# Mutating a minibinder against a nuclear transport factor 2 family protein

The target was a nuclear transport factor 2 family protein from Geovibrionaceae. Its binding site combined helices rich in aromatic and charged side chains with neighbouring strands and loops.

Target sequence: MTETLTPSEIIQFRAECYRNLDGRGVFSLYSERSELCRFFSEESFHDHFSRQTAGSTHAGVKIVSEQCKGGLAEVKYIEYIHEGALLVSYYSKTALVTEDGQWKILRESREMRKNAITT

Starting minibinder, 72 residues: NLEKIESFESADYLLALPRKLREIRRRRGGGEEVDKELEEILRRVLIERLGYSDEEAEKFIKNFRKYLKEEQ

Folding the sequences together gives this model.
Amino acid sequence: MTETLTPSEIIQFRAECYRNLDGRGVFSLYSERSELCRFFSEESFHDHFSRQTAGSTHAGVKIVSEQCKGGLAEVKYIEYIHEGALLVSYYSKTALVTEDGQWKILRESREMRKNAITT
Amino acid sequence: NLEKIESFESADYLLALPRKLREIRRRRGGGEEVDKELEEILRRVLIERLGYSDEEAEKFIKNFRKYLKEEQ
């Protein structure tokens, strides 16, 4: 078993997976009880991820806070995403649970804060 | 009216569509006619924008039907 990532490290690793176009890496971070796993298998998610044609790309993450209580965690963070010519930021919130000694993404939401940073 | 469902850029964002459709269903009230309309919107996006085959889209829609039933 590789070393256990913290809730914030899971969010940061997901951002790296997006940048590297690693759909299987993204899928592996989600709890079996998540919406993602309800709609997808690893194979169907890989196929979906590989065929994306729209041009938003993940530009980075800034962790705002991490709170853990028992087997539950919540990470609040800012995501930076290229949407066309604009760099847009969102406040995002992700709930995580432990599964087999590893933090997994259970649920998430994005607050639509449109802070465009021109390039 | 469902005119503003435009962009799917990441795995997380694809699931924004089922969530938005469920919210619309909640506001309009469920029913066979509304549910068929929502499924058709989802099917069209999957096939026309995302390049799904008919079989892939139908699998996704089956999961969407289960997703709606969890709302009761």

All structures and binding outcomes described here were computed, and none was measured. Each candidate carried mutations in the binder and was compared with the baseline, the best design up to that point.

## D12R

Binder Asp12, in the first helix, formed a salt bridge with target Arg14 and a hydrogen bond to Tyr30, but lay near the like charge of Glu108. Arginine was expected to help, and D12R entered the baseline. It formed salt bridges with target Glu79 and Glu108 and hydrogen-bonded to Tyr18. Pairing with these acids probably outweighed its closeness to target Arg14 and Arg110.

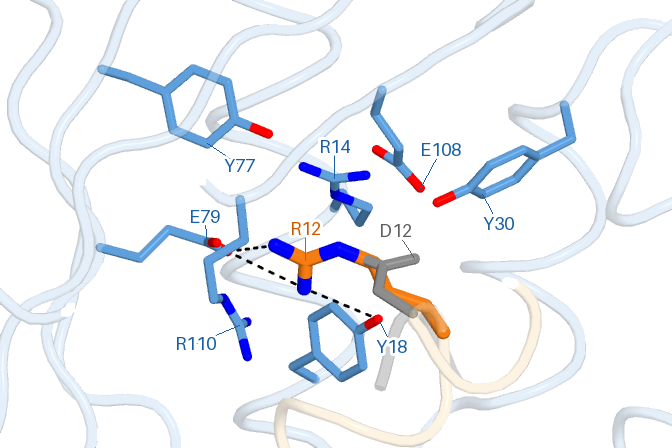
D12R, with the old side chain gray, the new one orange, and target residues, including Arg14, Glu79 and Glu108, blue. Here and below, any dashes link polar atoms that lie close in one sampled model; some don't hold up in repeat predictions, and the text doesn't count them.

## E70D

Near the binder's C-terminus, Glu70 made a salt bridge with target Arg38. Shortening it to aspartate was expected to hurt. Asp70 held no lasting contact and the binder shifted, suggesting that charge was of little use without reach.

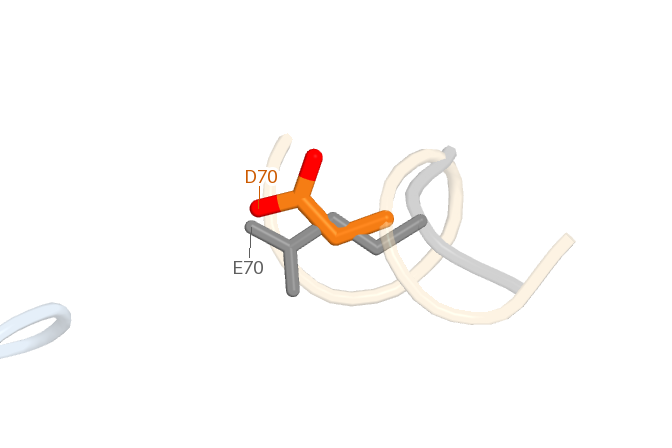
E70D, with the earlier binder overlaid on the new pose.

## E9A, R12D and Y13F

Binder Glu9 paired with target Arg110, binder Arg12 bridged the target's acids, and binder Tyr13 rested against Arg110. Together, these mutations were expected to hurt. The salt bridges at positions 9 and 12 vanished, and Phe13 lay against target Gln52. Returning an acid beside target Glu108 plausibly contributed.

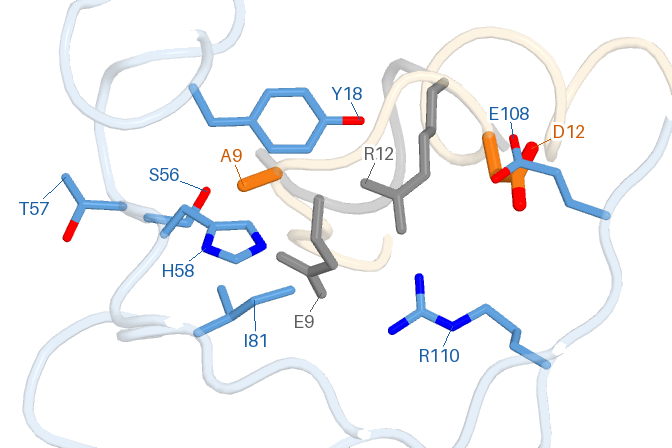
R12D and E9A near target Ile81, Glu108 and Arg110.

## F8R

Phe8, in the binder's opening loop, touched target Ser56. Arginine there was expected to make little difference and was not kept. It lay against target Leu21 and Phe49, perhaps trading one modest contact for another.

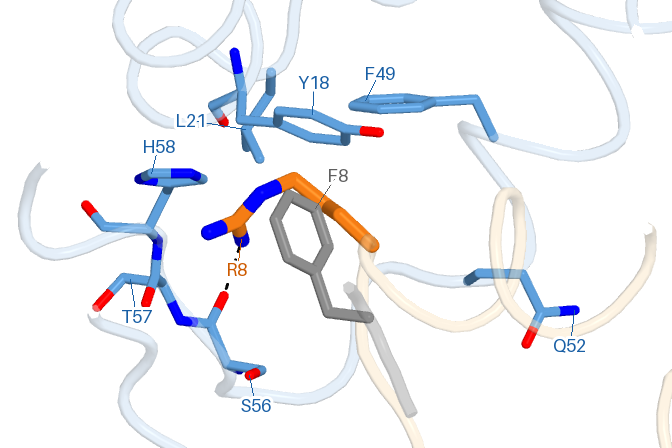
F8R beside target Leu21, Phe49 and Ser56.

## Y52F

Binder loop residue Tyr52 both packed against target His48 and hydrogen-bonded to it. Removing its hydroxyl was expected to hurt. Phe52 touched target Phe40 and His48, but the hydrogen bond was gone, as was that from the binder's Ala11 backbone to His48. Packing apparently could not replace these polar contacts.

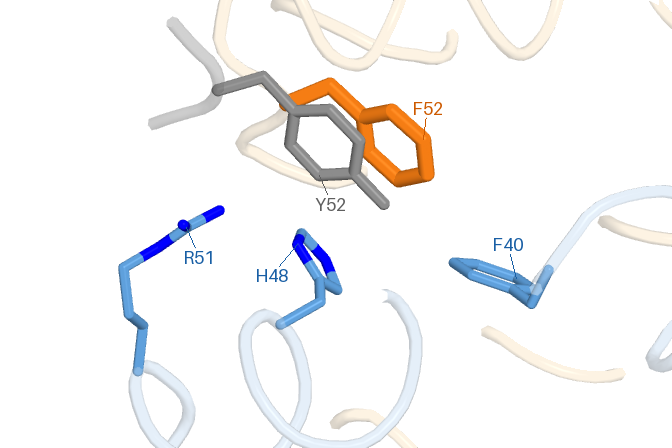
Y52F with target Phe40, His48 and Arg51.

## L50V, Y52D and F60E

Binder Leu50 contacted target Gln52, binder Tyr52 held His48, and binder Phe60 covered target Phe39 and Phe40. This combination was expected to hurt badly. No reliable binding arrangement emerged, so new contacts could not be assigned. Putting acids in place of rings against an aromatic surface was a likely cause.

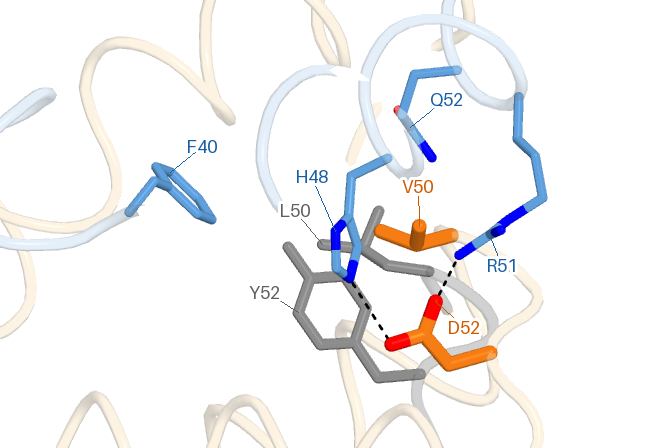
Y52D and L50V with target Phe40, His48, Arg51 and Gln52.

## E9S, A11L and R12D

Between the binder's salt-bridging Glu9 and Arg12, Ala11 bonded through its backbone to target His48. Mutating all three was expected to hurt. Leu11 reached target Leu36 and Phe45, while Ser9 and Asp12 merely grazed target Arg110. The added hydrophobic contact seemingly did not repay the lost polar ones.

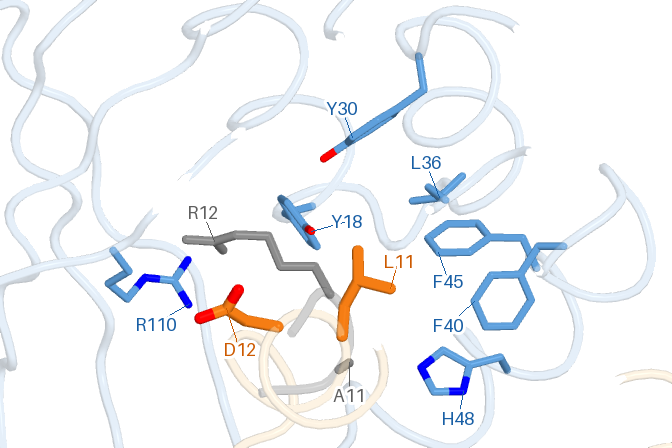
R12D and A11L near target Leu36, Phe45 and Arg110, with the earlier binder overlaid on the new pose.

## R12N, Y52H and F64I

Binder Arg12 engaged the target's acids, binder Tyr52 held His48, and binder Phe64 lay on target Phe39. The mutations were expected to hurt severely. The complex could not be modelled with confidence, possibly because several separate anchors had been disturbed at once.

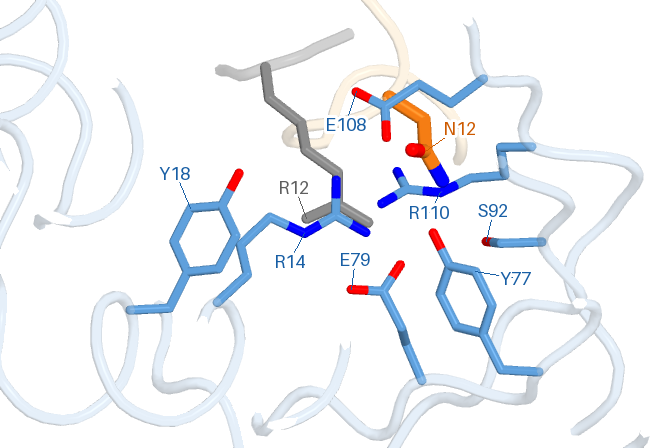
R12N near target Glu79, Glu108 and Arg110, with the candidate overlaid on the earlier pose.

## G51E

Gly51, in a binder loop, only brushed target Arg51. Glutamate was expected neither to help nor to hurt, and glycine stayed. Despite its complementary charge, the new side chain made equally faint contact.

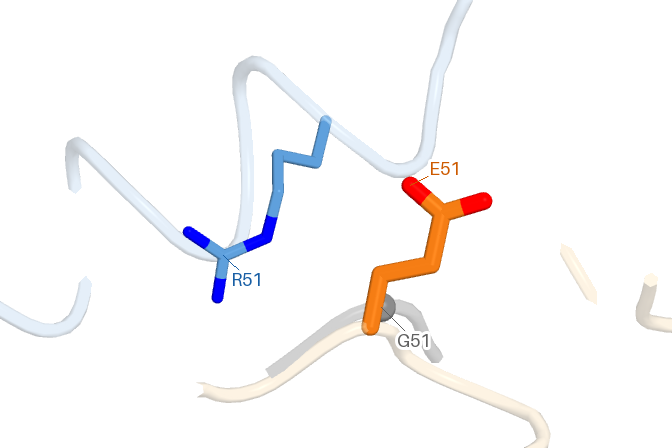
G51E beside target Arg51.

## R12Q, Y13R and N63M

Binder Arg12 paired with target Glu79 and Glu108, binder Tyr13 touched Arg110, and binder Asn63 bonded to the backbone of target Phe39. The set was expected to hurt. In a shifted pose, Met63 spread over target Phe39, Phe40, Ser44 and His48. However, Gln12 offered Glu108 a hydrogen bond in place of a salt bridge, and Arg13 faced the like charge of target Arg110, so poorer electrostatics may have dominated.

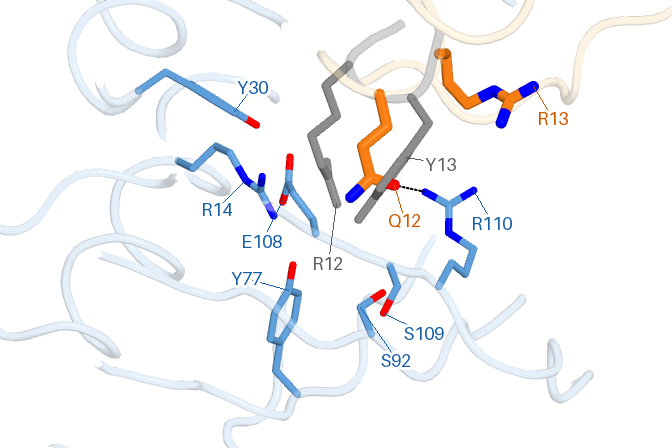
R12Q and Y13R near target Arg14, Glu108 and Arg110.

## F8Y

Binder Phe8, resting on target Ser56, gained a hydroxyl. Predicted binding was essentially unchanged, and the baseline stood. Tyr8 lay against target Ile81 and Tyr90, suggesting that large side chains here could settle in different places without benefit.

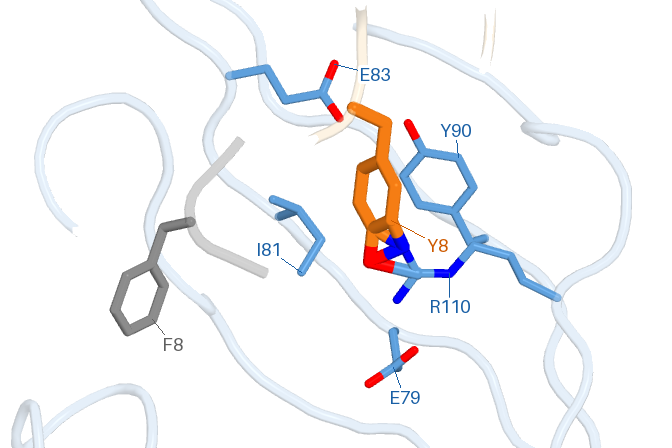
F8Y near target Ile81 and Tyr90, with the earlier binder overlaid on the new pose.

## L15Y

Leu15, in the binder's first helix, sat against target Glu35, Leu36 and Phe39. Tyrosine was expected to be neutral and was not adopted. It hydrogen-bonded to target Tyr30 and Glu108, but the binder moved and its Arg12 lost the salt bridge to target Glu79. Gains and losses may have cancelled.

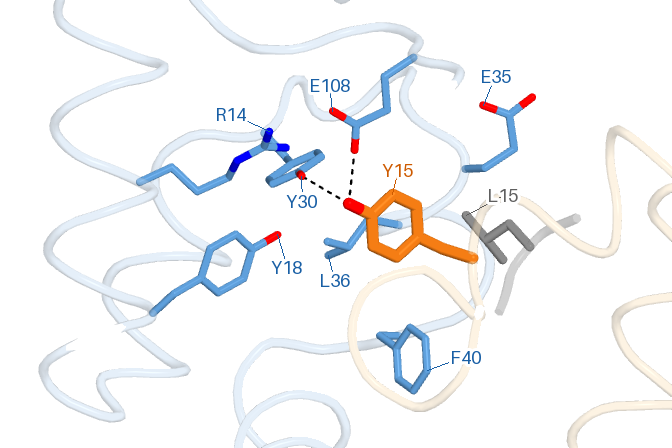
L15Y among target Tyr30, Leu36, Phe40 and Glu108.

## P18V

Binder Pro18 touched target Phe39 from within the first helix. Valine was expected to help, and P18V joined the baseline. Val18 kept the same partner, while binder Ser10 gained a hydrogen bond to target His48. Proline lacks a backbone amide hydrogen, so replacing it may have let the helix settle more favorably.

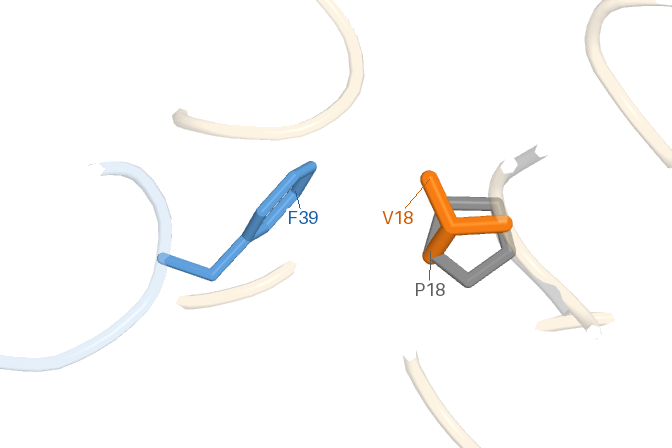
P18V beside target Phe39.

## N63K

Asn63, in the binder's third helix, now simply leaned on target Phe39. Little change was expected from lysine, which was not carried forward. It kept that contact and bonded to the Phe39 backbone, evidently without net gain.

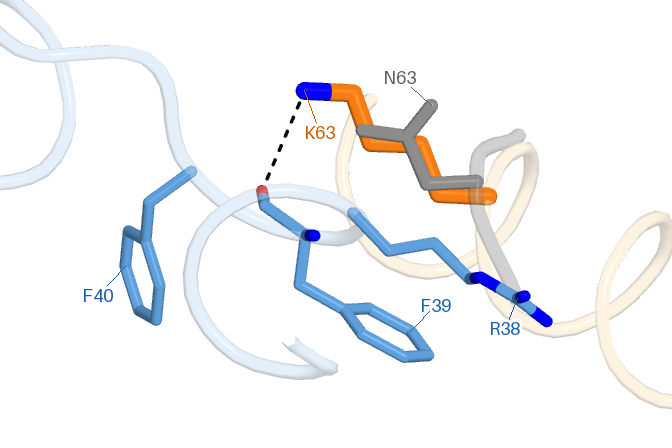
N63K with target Arg38, Phe39 and Phe40.

## S10A

Binder Ser10 hydrogen-bonded to target His48 and touched Gln52. The change to alanine was expected to hurt. Ala10 retained the Gln52 contact but lost the bond, again suggesting that His48 favored polar partners.

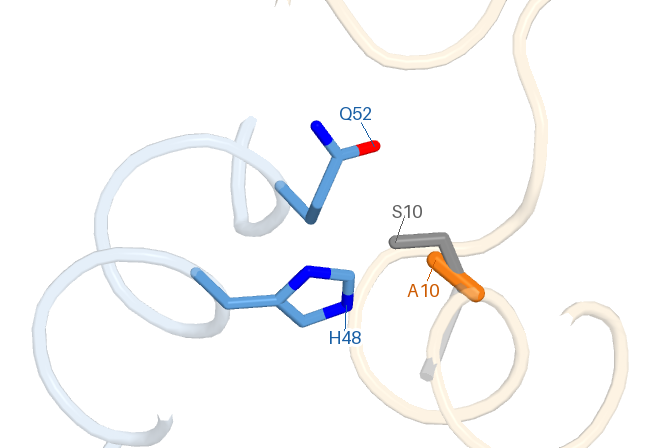
S10A with target His48 and Gln52.

## F8T, L50Y and E70Q

Binder Phe8 touched target Ser56 and Ile81, the binder's Leu50 backbone bonded to target Gln52, and binder Glu70 paired with Arg38. These mutations were expected to help, and all entered the baseline. Thr8 hydrogen-bonded to both the backbone and side chain of target Thr57, and neighbouring binder Ser7 gained bonds to target Gln52 and Thr57. Tyr50 packed against target His48, and Gln70 held Arg38 by a hydrogen bond. The polar network between the loops was a plausible reason, although no mutation was tested alone.

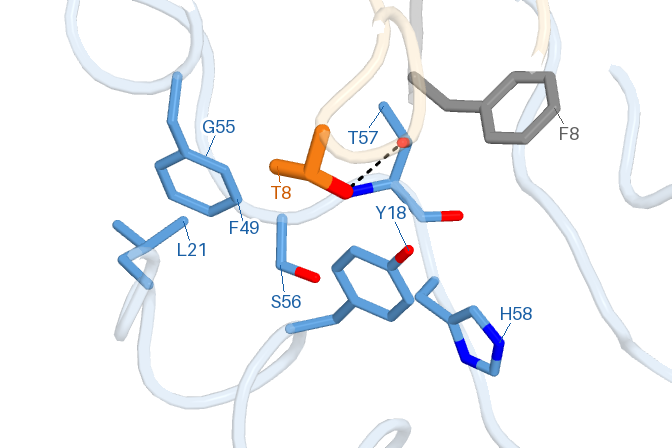
F8T near target Phe49, Ser56 and Thr57.

## E9A, L15F and N63K

Binder Glu9 paired with target Arg110 and touched Tyr18 and His58, while binder Leu15 and Asn63 both met target Phe39. The combination was expected to hurt greatly. Phe15 added contact with target Glu35 and Phe40, and Lys63 stayed on Phe39, but Ala9 disengaged, and binder Ser7 and Thr8 lost bonds to target Thr57. Loosening of the opening loop probably contributed.

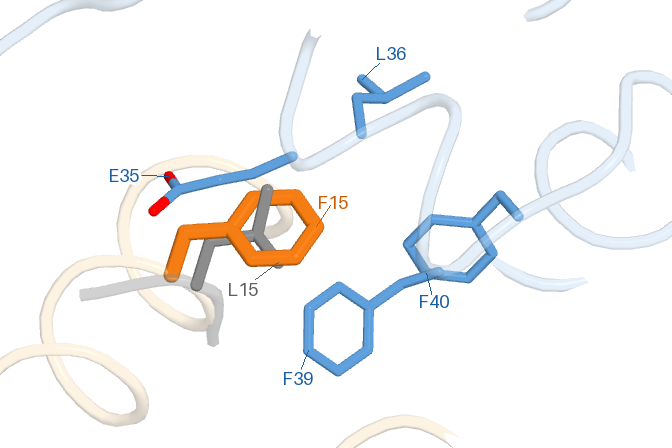
L15F among target Glu35, Leu36, Phe39 and Phe40.

## E9A, N63K and Q70E

In the baseline, binder Glu9, Asn63 and Gln70 contacted target Arg110, Phe39 and Arg38, respectively. Replacing them was expected to hurt. Glu70 restored its salt bridge and Lys63 bonded to the Phe39 backbone, yet Ala9 scarcely reached Arg110, and binder Ser7 and Thr8 again lost hydrogen bonds. Because N63K alone had been neutral in an earlier baseline, E9A was the likelier shared cause, though it was never isolated.

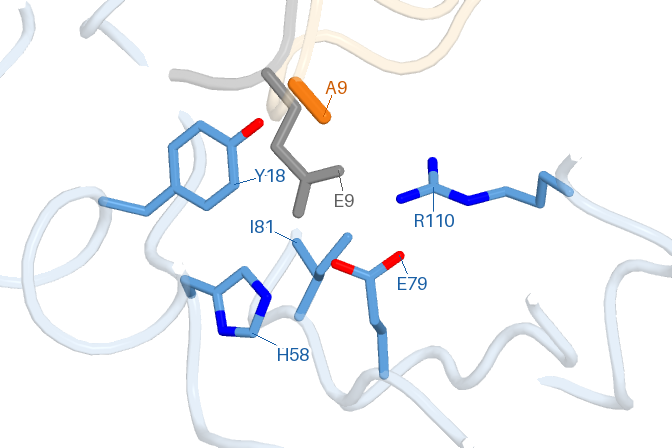
E9A near target Tyr18, His58 and Arg110.

## The resulting design

The best design carried F8T, D12R, P18V, L50Y and E70Q. It was predicted to bind far better than the starting design, through a confidently modelled interface.

Final sequence: NLEKIESTESARYLLALVRKLREIRRRRGGGEEVDKELEEILRRVLIERYGYSDEEAEKFIKNFRKYLKQEQ

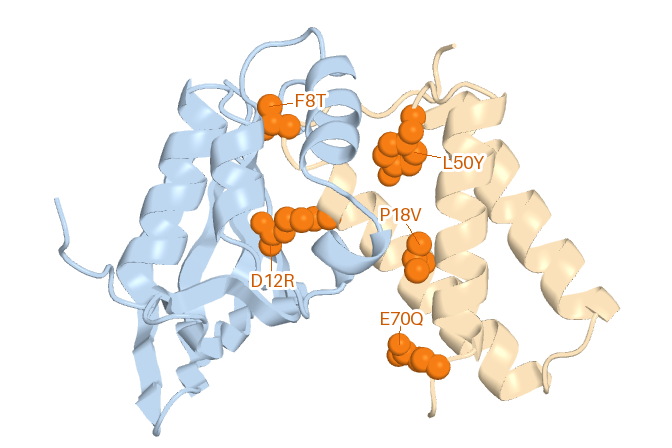
The final complex, with the target pale blue, the binder pale orange, and side chains that differ from the start as orange spheres.

## What the target wanted from a binder

The predictions favored arginine at binder position 12, facing target Glu79 and Glu108, and hydroxyl groups at binder positions 10 and 52 for target His48. Binder Leu15, Val18, Phe60, Phe64 and Tyr67 supplied a largely hydrophobic surface around target Phe39, with valine preferred to proline. Evidence from combined mutations also favored Thr8 and Glu9 in the binder's opening loop, Tyr50 beside target His48, and a polar residue at binder position 70 long enough to reach target Arg38.

The predictions disfavored aspartate at binder positions 12 and 70, loss of either hydroxyl bonded to His48, and a combination that put acids in place of the binder's aromatic Tyr52 and Phe60. Extra contacts brought no predicted benefit when they came at the cost of the Arg12 salt bridges.